# Reshaping a nanobody against a DUF2442 protein

The surface this nanobody covers is built around a short, exposed strand, flanked by methionine-bearing loops and an acidic helix. It belongs to a DUF2442 domain-containing protein from Alphaproteobacteria. The nanobody's long third binding loop, CDR3, runs along the strand through backbone hydrogen bonds, while CDR2 and the framework touch the edges of the site.

Target: MIDVVKVLWVQPAGARRLRVRFSNGREGICDLSEMIGRDTPMLAPLADPGFFARAFVQMGTIAWPNGFDIDAIALHDEMLDAGRLEPALGGT

Starting nanobody: QVQLVESGGGLVQPGGSLRLSCAASGSIISEKAMGWYRQAPGKQRELVAHIAVNGRTRYADSVKGRFTISRDNAKNTVYLQMNSLKPEDTAVYYCNEREVIRRGRIIAYAESEDSWGQGTQVTVSS

This is the structural model for those sequences.
């Protein structure tokens, strides 16, 4: 059935990569290079590694100080389909 | 130009209720993701409620279960029903369009910088 997936935790894992833990216990590294590398002016600040590293959790999503955020469900599904998520350790 | 006008704020006692309205012109809100934000003195503006084009809603943990975002497409208006208000809900409340960015399967949102209105003050005090 439908699980409402939320981001619980985010940590920088490179200039355009984040380690992400979801509410269903899955964890992995997402690579946002393709998204950031497109010519979208609203994404331009994320090309700066210092600003990119200031990602934080807001409303169960990954957010940045300029108000940009990423939908957690869509991110989770993309990472799952790409084989980038590990099962939860120990029991979920 | 998009214009967003917030109204419905006021002074209420703890436990009270208010319904905020956000009237839009120059944009069709049924085609947009929308958000309610608040800014308390000395704090950064924070997103408290979001409604996607498909009607799916999200809330900050601090307001979940107490606030409800909705919209009336016929009136081109977004609402925030606020129940069980607490002193920490005191802030100026703003609505804004949430610009949608799609890249592959990733969906992202950004604030529309040119559509902020004056906001509406909510004060929760005994």
């Amino acid at each position: 059935m439908i699980d409402v997936v939320k981001v619980l935790w985010v940590q920088p894992a490179g200039a355009r990569r984040l380690r992400v833990r979801f509410s269903n216990g899955r964890e992995g590294i997402c690579d946002l290079s393709e998204m950031i590398g497109r010519d979208t002016p609203m994404l331009a600040p994320l090309a700066d590694p210092g600003f990119f590293a200031r990602a934080f959790v807001q409303m169960g999503t990954i957010a940045w100080p300029n108000g940009f955020d990423i939908d957690a469900i869509a991110l989770h599904d993309e990472m799952l389909d790409a084989g980038r998520l590990e099962p939860a350790l120990g029991g979920t | 130009q998009v214009q967003l006008v917030e109204s419905g704020g006021g002074l209420v006692q703890p436990g009270g209720s208010l319904r905020l309205s956000c009237a839009a012109s120059g944009s069709i809100i049924s085609e947009k993701a929308m958000g309610w934000y608040r800014q308390a003195p000395g704090k950064q503006r924070e997103l408290v409620a979001h409604i996607a084009v498909n009607g799916r809603t999200r809330y900050a943990d601090s307001v979940k279960g107490r606030f409800t975002i909705s919209r009336d497409n016929a009136k081109n208006t977004v609402y925030l029903q606020m129940n069980s208000l607490k002193p920490e809900d005191t802030a100026v409340y703003y609505c804004n369009e949430r610009e949608v960015i799609r890249r592959g399967r990733i969906i992202a949102y950004a604030e529309s910088e040119d559509s902020w209105g004056q906001g509406t003050q909510v004060t929760v005090s005994s």

All structures here are computed, and each effect on binding comes from a calculation rather than an experiment. Residues are numbered sequentially along each chain, not by an antibody scheme. Every candidate carries substitutions in the nanobody and is compared with the baseline, the best design up to that point.

## 1. R98K + R103I + I106W

In CDR3, Arg98 forms a salt bridge with the target's Asp69. Arg103 touches target Met35 and the like-charged Arg38 and hydrogen-bonds to Thr40, while Ile106 rests on target Leu75 and Glu78.

The combination is predicted to be damaging. Lys98 keeps the salt bridge, Ile103 loses the hydrogen bond, and Trp106 reaches further, to target Leu32 and Ile70. However, the nanobody's Ile101 and Ala108 each lose hydrophobic packing, so the bulky tryptophan may be displacing its neighbours.

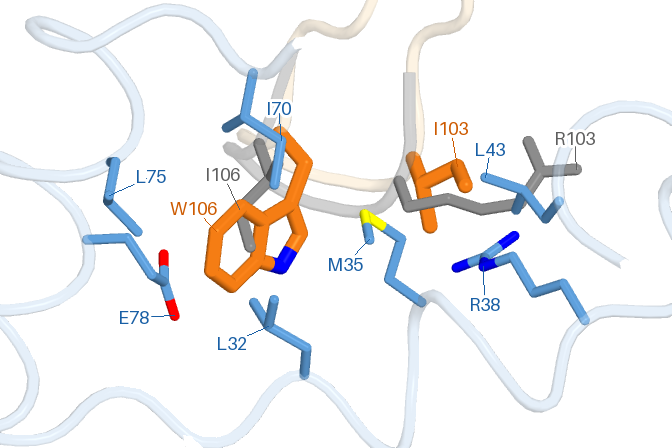
I106W and R103I near target Leu32, Met35, Arg38 and Leu75, with old side chains gray, new ones orange and target residues blue. In every panel, a dashed line is a polar contact in that particular model; some don't hold up in repeat predictions, and the text doesn't count them.

## 2. I101S + R103K + Y109E

Ile101 lies against the target's Thr40, Leu43 and Phe68, with Arg103 nearby on Met35. The backbone of Tyr109 pairs with that of target Asp69.

These substitutions are predicted to be severely damaging, and no reliable binding pose emerges. Serine gives up a hydrophobic side chain and glutamate brings negative charge to an acidic strand, so either could be responsible.

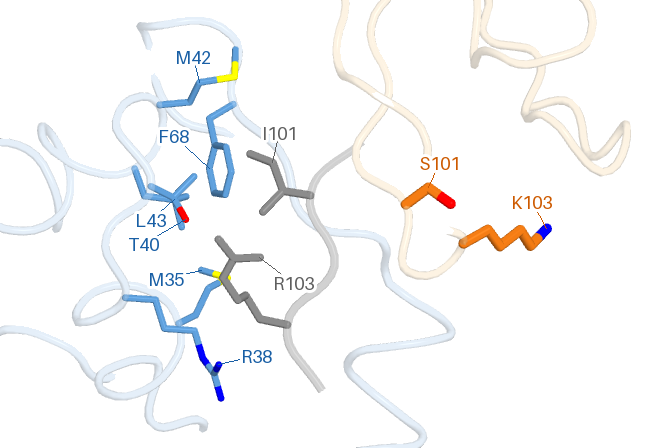
I101S and R103K laid onto the baseline's pose, near target Met35, Thr40, Leu43 and Phe68.

## 3. R56Y + I106L

Arg56, in CDR2, touches the target's Ile73, and Ile106 sits on its Leu75 and Glu78.

The pair is predicted to be tolerated, with no real change, so the baseline stays. Tyr56 finds no lasting contact, while Leu106 keeps the old partners and adds target Met35. A small loss and a small gain may cancel.

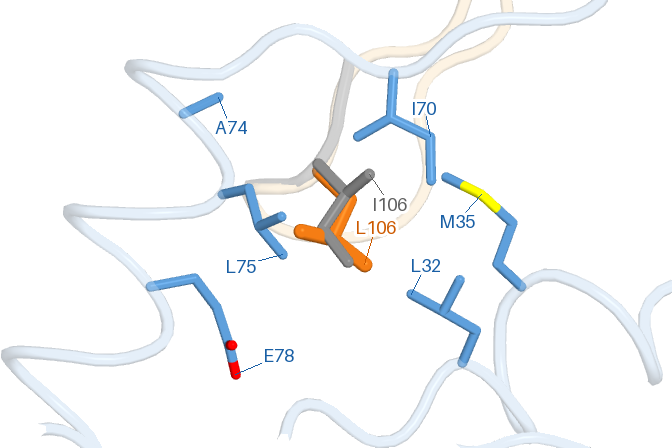
I106L among target Met35, Leu75 and Glu78.

## 4. E99V + A108Y + A110Y

All three positions lie in CDR3. Glu99 and Ala110 touch the target's Met42, and Ala108 faces its Phe68 and Ile70.

Together, the changes are predicted to be damaging. Val99 only grazes Met42, Tyr108 trades Phe68 for Leu43, and Tyr110 adds Phe68. The nanobody's Ile101 and Glu111 lose their contacts with target Phe68 and Gly67, respectively, suggesting that two new rings crowd the loop.

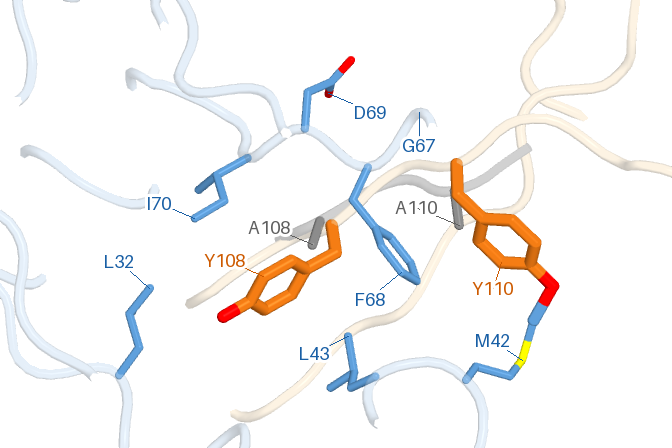
A108Y and A110Y beside target Met42, Leu43, Phe68 and Ile70.

## 5. R58K + Y109T

Arg58, in CDR2, brushes the target's Met59 and Thr61. Tyr109 makes its backbone bond to target Asp69.

Although one substitution is conservative, the candidate is predicted to be heavily damaging, with no dependable pose. Threonine can make the same backbone bond, so the listed contacts do not explain this. The tyrosine ring may help hold the loop in shape.

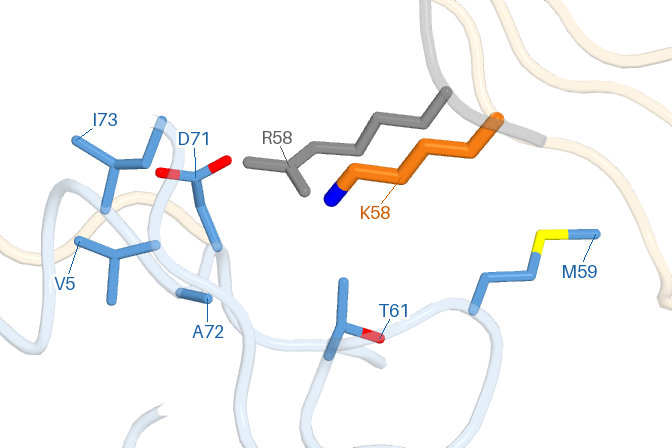
R58K near target Met59, Thr61 and Asp71.

## 6. R58N + A108Y + Y109I

This candidate changes Arg58, at the fringe of target Met59 and Thr61, along with Ala108 and Tyr109, which lie along the target strand from Phe68 to Ile70.

Again the result is predicted to be severely damaging, and the complex cannot be placed with confidence. Tyr108 still allowed a pose in candidate 4, so suspicion falls more on positions 58 and 109.

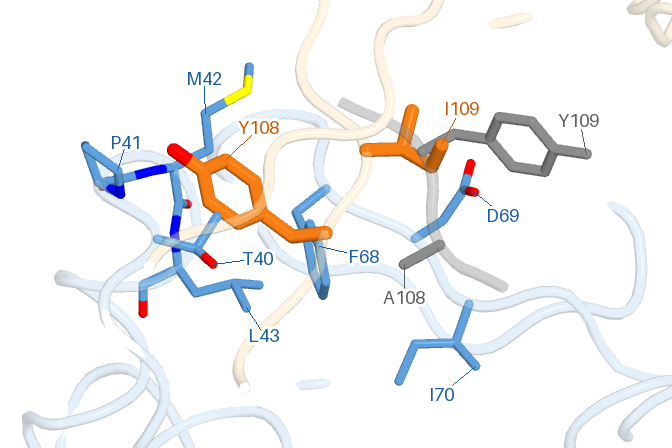
A108Y and Y109I laid onto the baseline's pose, near target Leu43, Phe68, Asp69 and Ile70.

## 7. V53T + A108I

Val53, in CDR2, has no regular partner on the target. Ala108 points its methyl group at target Phe68 and Ile70.

This pair is predicted to be advantageous and becomes the baseline. Thr53 stays clear of the target, while Ile108 keeps both partners and adds Met35 and Leu43. The nanobody's Ile101 and Ile106 also gain Met35, though some contacts elsewhere in CDR3 lapse. Isoleucine probably fills a hydrophobic hollow better than alanine or tyrosine, but it is not tested alone.

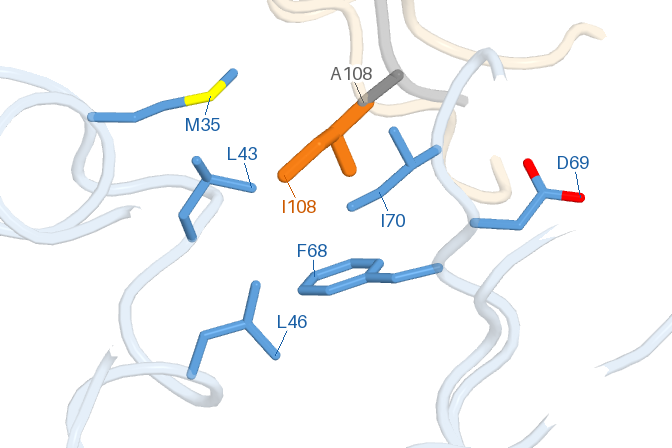
A108I among target Met35, Leu43, Phe68 and Ile70.

## 8. R56Y + R103Y + I106L

In the new baseline, Arg56 touches target Ile73, Arg103 touches Met35, and Ile106 meets Met35, Leu75 and Glu78.

The trio is predicted to be tolerated, making little difference, and is not carried forward. Tyr56 and Leu106 keep the old contacts, and Tyr103 adds packing on target Glu34 and Arg38 and a hydrogen bond to Glu34. The nanobody's Ile108 slips off target Ile70, which may offset that gain.

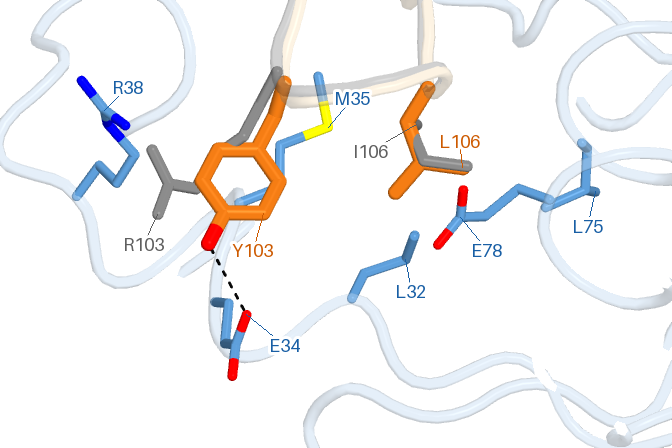
I106L and R103Y near target Glu34, Met35, Arg38 and Leu75.

## 9. R103Y + I106L + S112G

Arg103 and Ile106, both on target Met35, change as before. This time they are joined by Ser112, a CDR3 residue with no stable target contact.

All three are carried forward, since the set is predicted to be advantageous. Tyr103 lies on target Glu34 and Met35 and hydrogen-bonds to Glu34, Leu106 retains its partners, and Ile108 keeps Ile70. Gly112 makes no steady contact, but its flexibility may let the loop settle. Keeping Arg56 could also explain the difference from candidate 8.

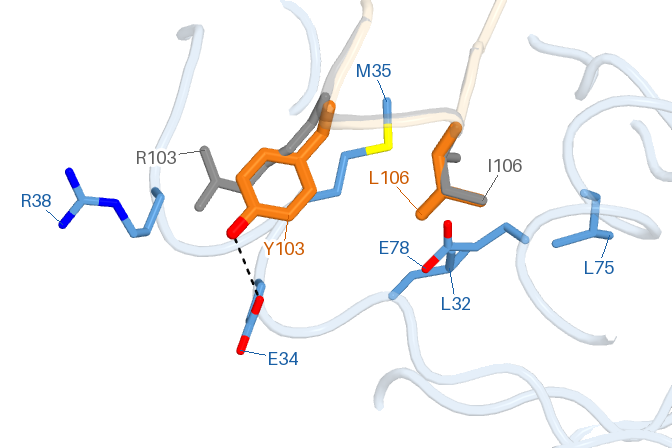
I106L and R103Y beside target Glu34, Met35, Leu75 and Glu78.

## 10. A52S + T53V + R56Y

These substitutions all fall in CDR2, and one restores the original Val53. Ala52 and Thr53 have no consistent target contact, while Arg56 touches target Ile73.

The group is predicted to be advantageous and becomes the baseline. Tyr56 now spans target Val4 and Ile73, and Ser52 just reaches Asp71, though the nanobody's Ile107 loses target Ala74. A ring suits that hydrophobic edge, but R56Y brought no net gain in candidates 3 and 8, so any benefit seems to depend on its surroundings.

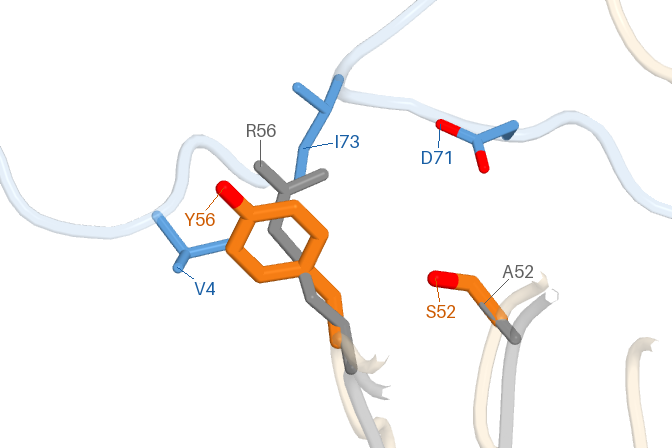
R56Y and A52S near target Val4, Asp71 and Ile73.

## 11. Y56F + Y59D + Y109N

Tyr56 covers the target's Val4 and Ile73, and the nanobody's Tyr59 skims target Met59. Tyr109 now touches and hydrogen-bonds to target Asp71, as well as pairing with the Asp69 backbone.

Replacing these tyrosines is predicted to be severely damaging, leaving no credible pose. Asparagine may be too short to reproduce the Asp71 contacts, although the other changes could contribute.

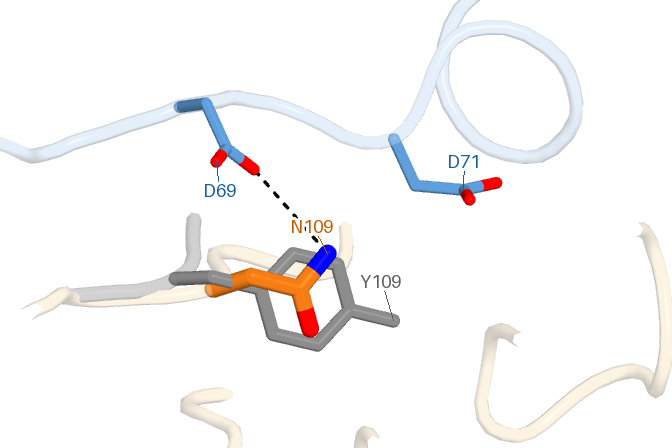
Y109N beside target Asp69 and Asp71.

## 12. S52A + Y56R + I101L

Ser52, grazing target Asp71, and Tyr56, on Val4 and Ile73, revert to their starting residues. Ile101 sits against target Thr40, Met42 and Leu43.

The outcome is predicted to be damaging. Leu101 keeps the same partners, but Arg56 loses Val4 and Ala52 falls out of reach. Despite some added packing in CDR3, Tyr109 loses its hydrogen bond to target Asp71. This fits the idea that Ser52 and Tyr56 help seat the nanobody, though the leucine may matter too.

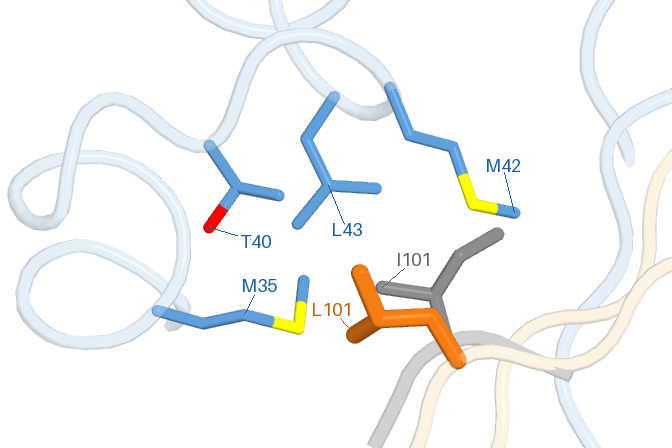
I101L among target Met35, Thr40, Met42 and Leu43.

## 13. S52N + Y103F

Ser52 lies at the edge of the target's Asp71, and Tyr103 rests on its Glu34 and Met35.

Modest as it looks, this pair is predicted to be damaging. Asn52 still only skims Asp71, Phe103 adds target Arg38, and the nanobody's Ile101 loses target Thr40. The tyrosine hydroxyl may suit this polar rim, but its bond to Glu34 is not seen in the current baseline, so the cause is unclear.

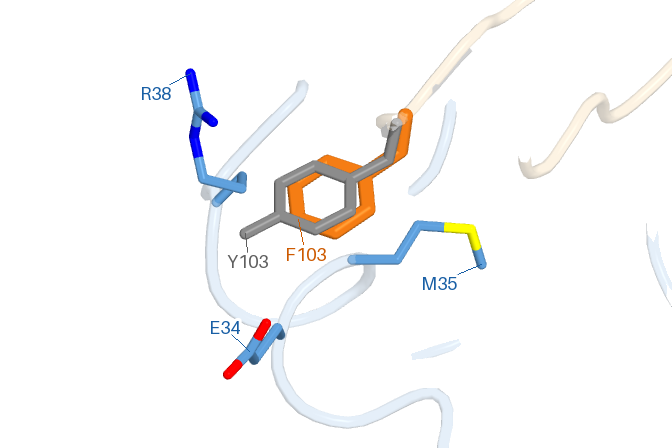
Y103F near target Glu34, Met35 and Arg38.

## 14. R98Q + Y103S + Y109A

Arg98 forms a salt bridge with target Asp69 and hydrogen-bonds to the Gly67 backbone. Tyr103 covers target Glu34 and Met35, while Tyr109 engages Asp69 and Asp71.

The loss of all three is predicted to be heavily damaging, and no trustworthy pose remains. Removing a positive charge and two rings probably weakens several anchors at once.

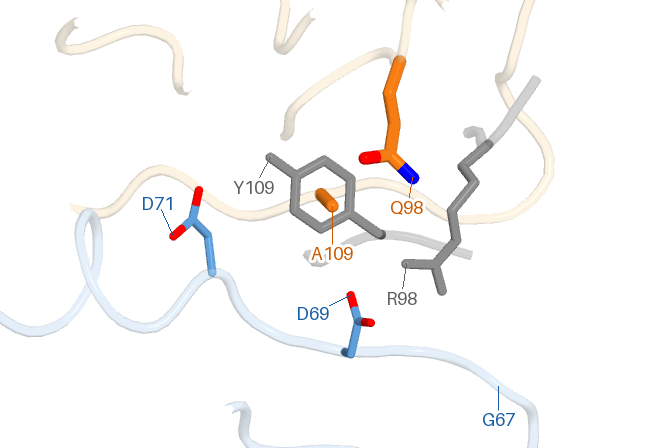
Y109A and R98Q beside target Gly67, Asp69 and Asp71.

## 15. G55D + G112A

Neither Gly55, in CDR2, nor Gly112, in CDR3, has a persistent contact with the target.

Even so, the substitutions are predicted to be damaging. The new residues make no lasting contact either, so the interface offers no explanation. Glycine permits backbone angles that other residues resist, and one or both loops may need that freedom.

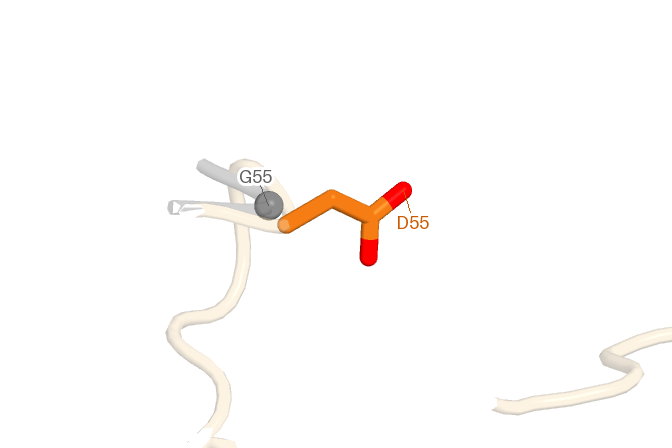
G55D, with no target residue close enough to be drawn.

## 16. I101L + I108R

Ile101 touches the target's Thr40, Met42 and Leu43. Ile108 nestles among its Met35, Leu43, Phe68 and Ile70.

This candidate is predicted to be severely damaging, with no convincing pose. Leu101 still allowed one in candidate 12, so the likelier cause is Arg108, which puts a long, charged side chain into a hydrophobic hollow.

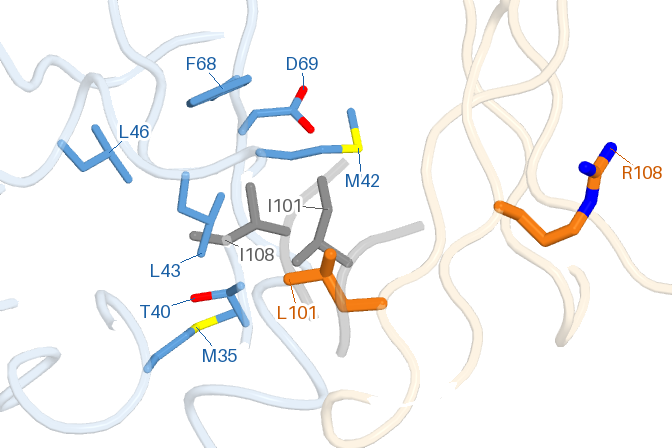
I101L and I108R laid onto the baseline's pose, near target Met35, Met42, Leu43 and Phe68.

## The best design

Candidate 10 is the overall best, carrying A52S + R56Y + R103Y + I106L + A108I + S112G relative to the start. Its predicted binding is far better, and its interface is modelled with confidence.

Final nanobody: QVQLVESGGGLVQPGGSLRLSCAASGSIISEKAMGWYRQAPGKQRELVAHISVNGYTRYADSVKGRFTISRDNAKNTVYLQMNSLKPEDTAVYYCNEREVIRYGRLIIYAEGEDSWGQGTQVTVSS

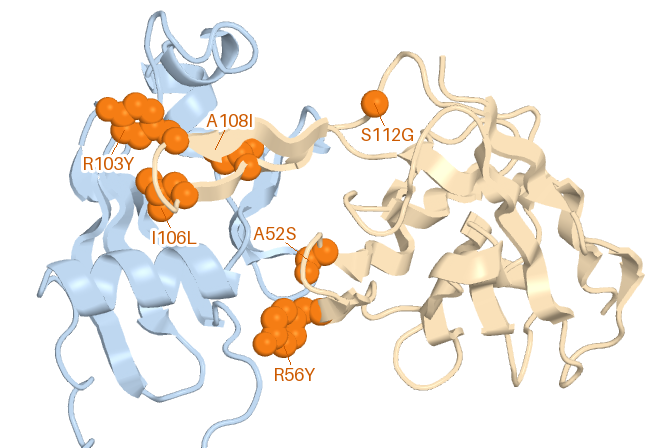
The whole final complex, with the target pale blue, the nanobody pale orange and side chains that differ from the start as orange spheres.

## What this target wants

The predictions favor a CDR3 that pairs with the target's strand, with the backbones of Ile107 and Tyr109 bonded to target Asp71 and Asp69. Every candidate replacing Tyr109 loses its pose, though always alongside other substitutions. The nanobody's Arg58 and Arg98 complement target Asp69, and its Arg105 pairs with target Asp81.

Beside the strand, the models favor medium-sized aliphatic side chains: Ile108 in the hollow formed by target Met35, Leu43, Phe68 and Ile70, with Ile101 and Leu106 on either side. At the rims they favor Tyr103 over target Glu34 and Met35, and Tyr56 over target Val4 and Ile73. Small residues at nanobody positions 52, 55 and 112 also appear worth keeping.

The changes to avoid, judging from these combined substitutions, are charge or small polar residues in the hydrophobic patch, large rings at positions 106, 108 and 110, and the loss of Tyr109.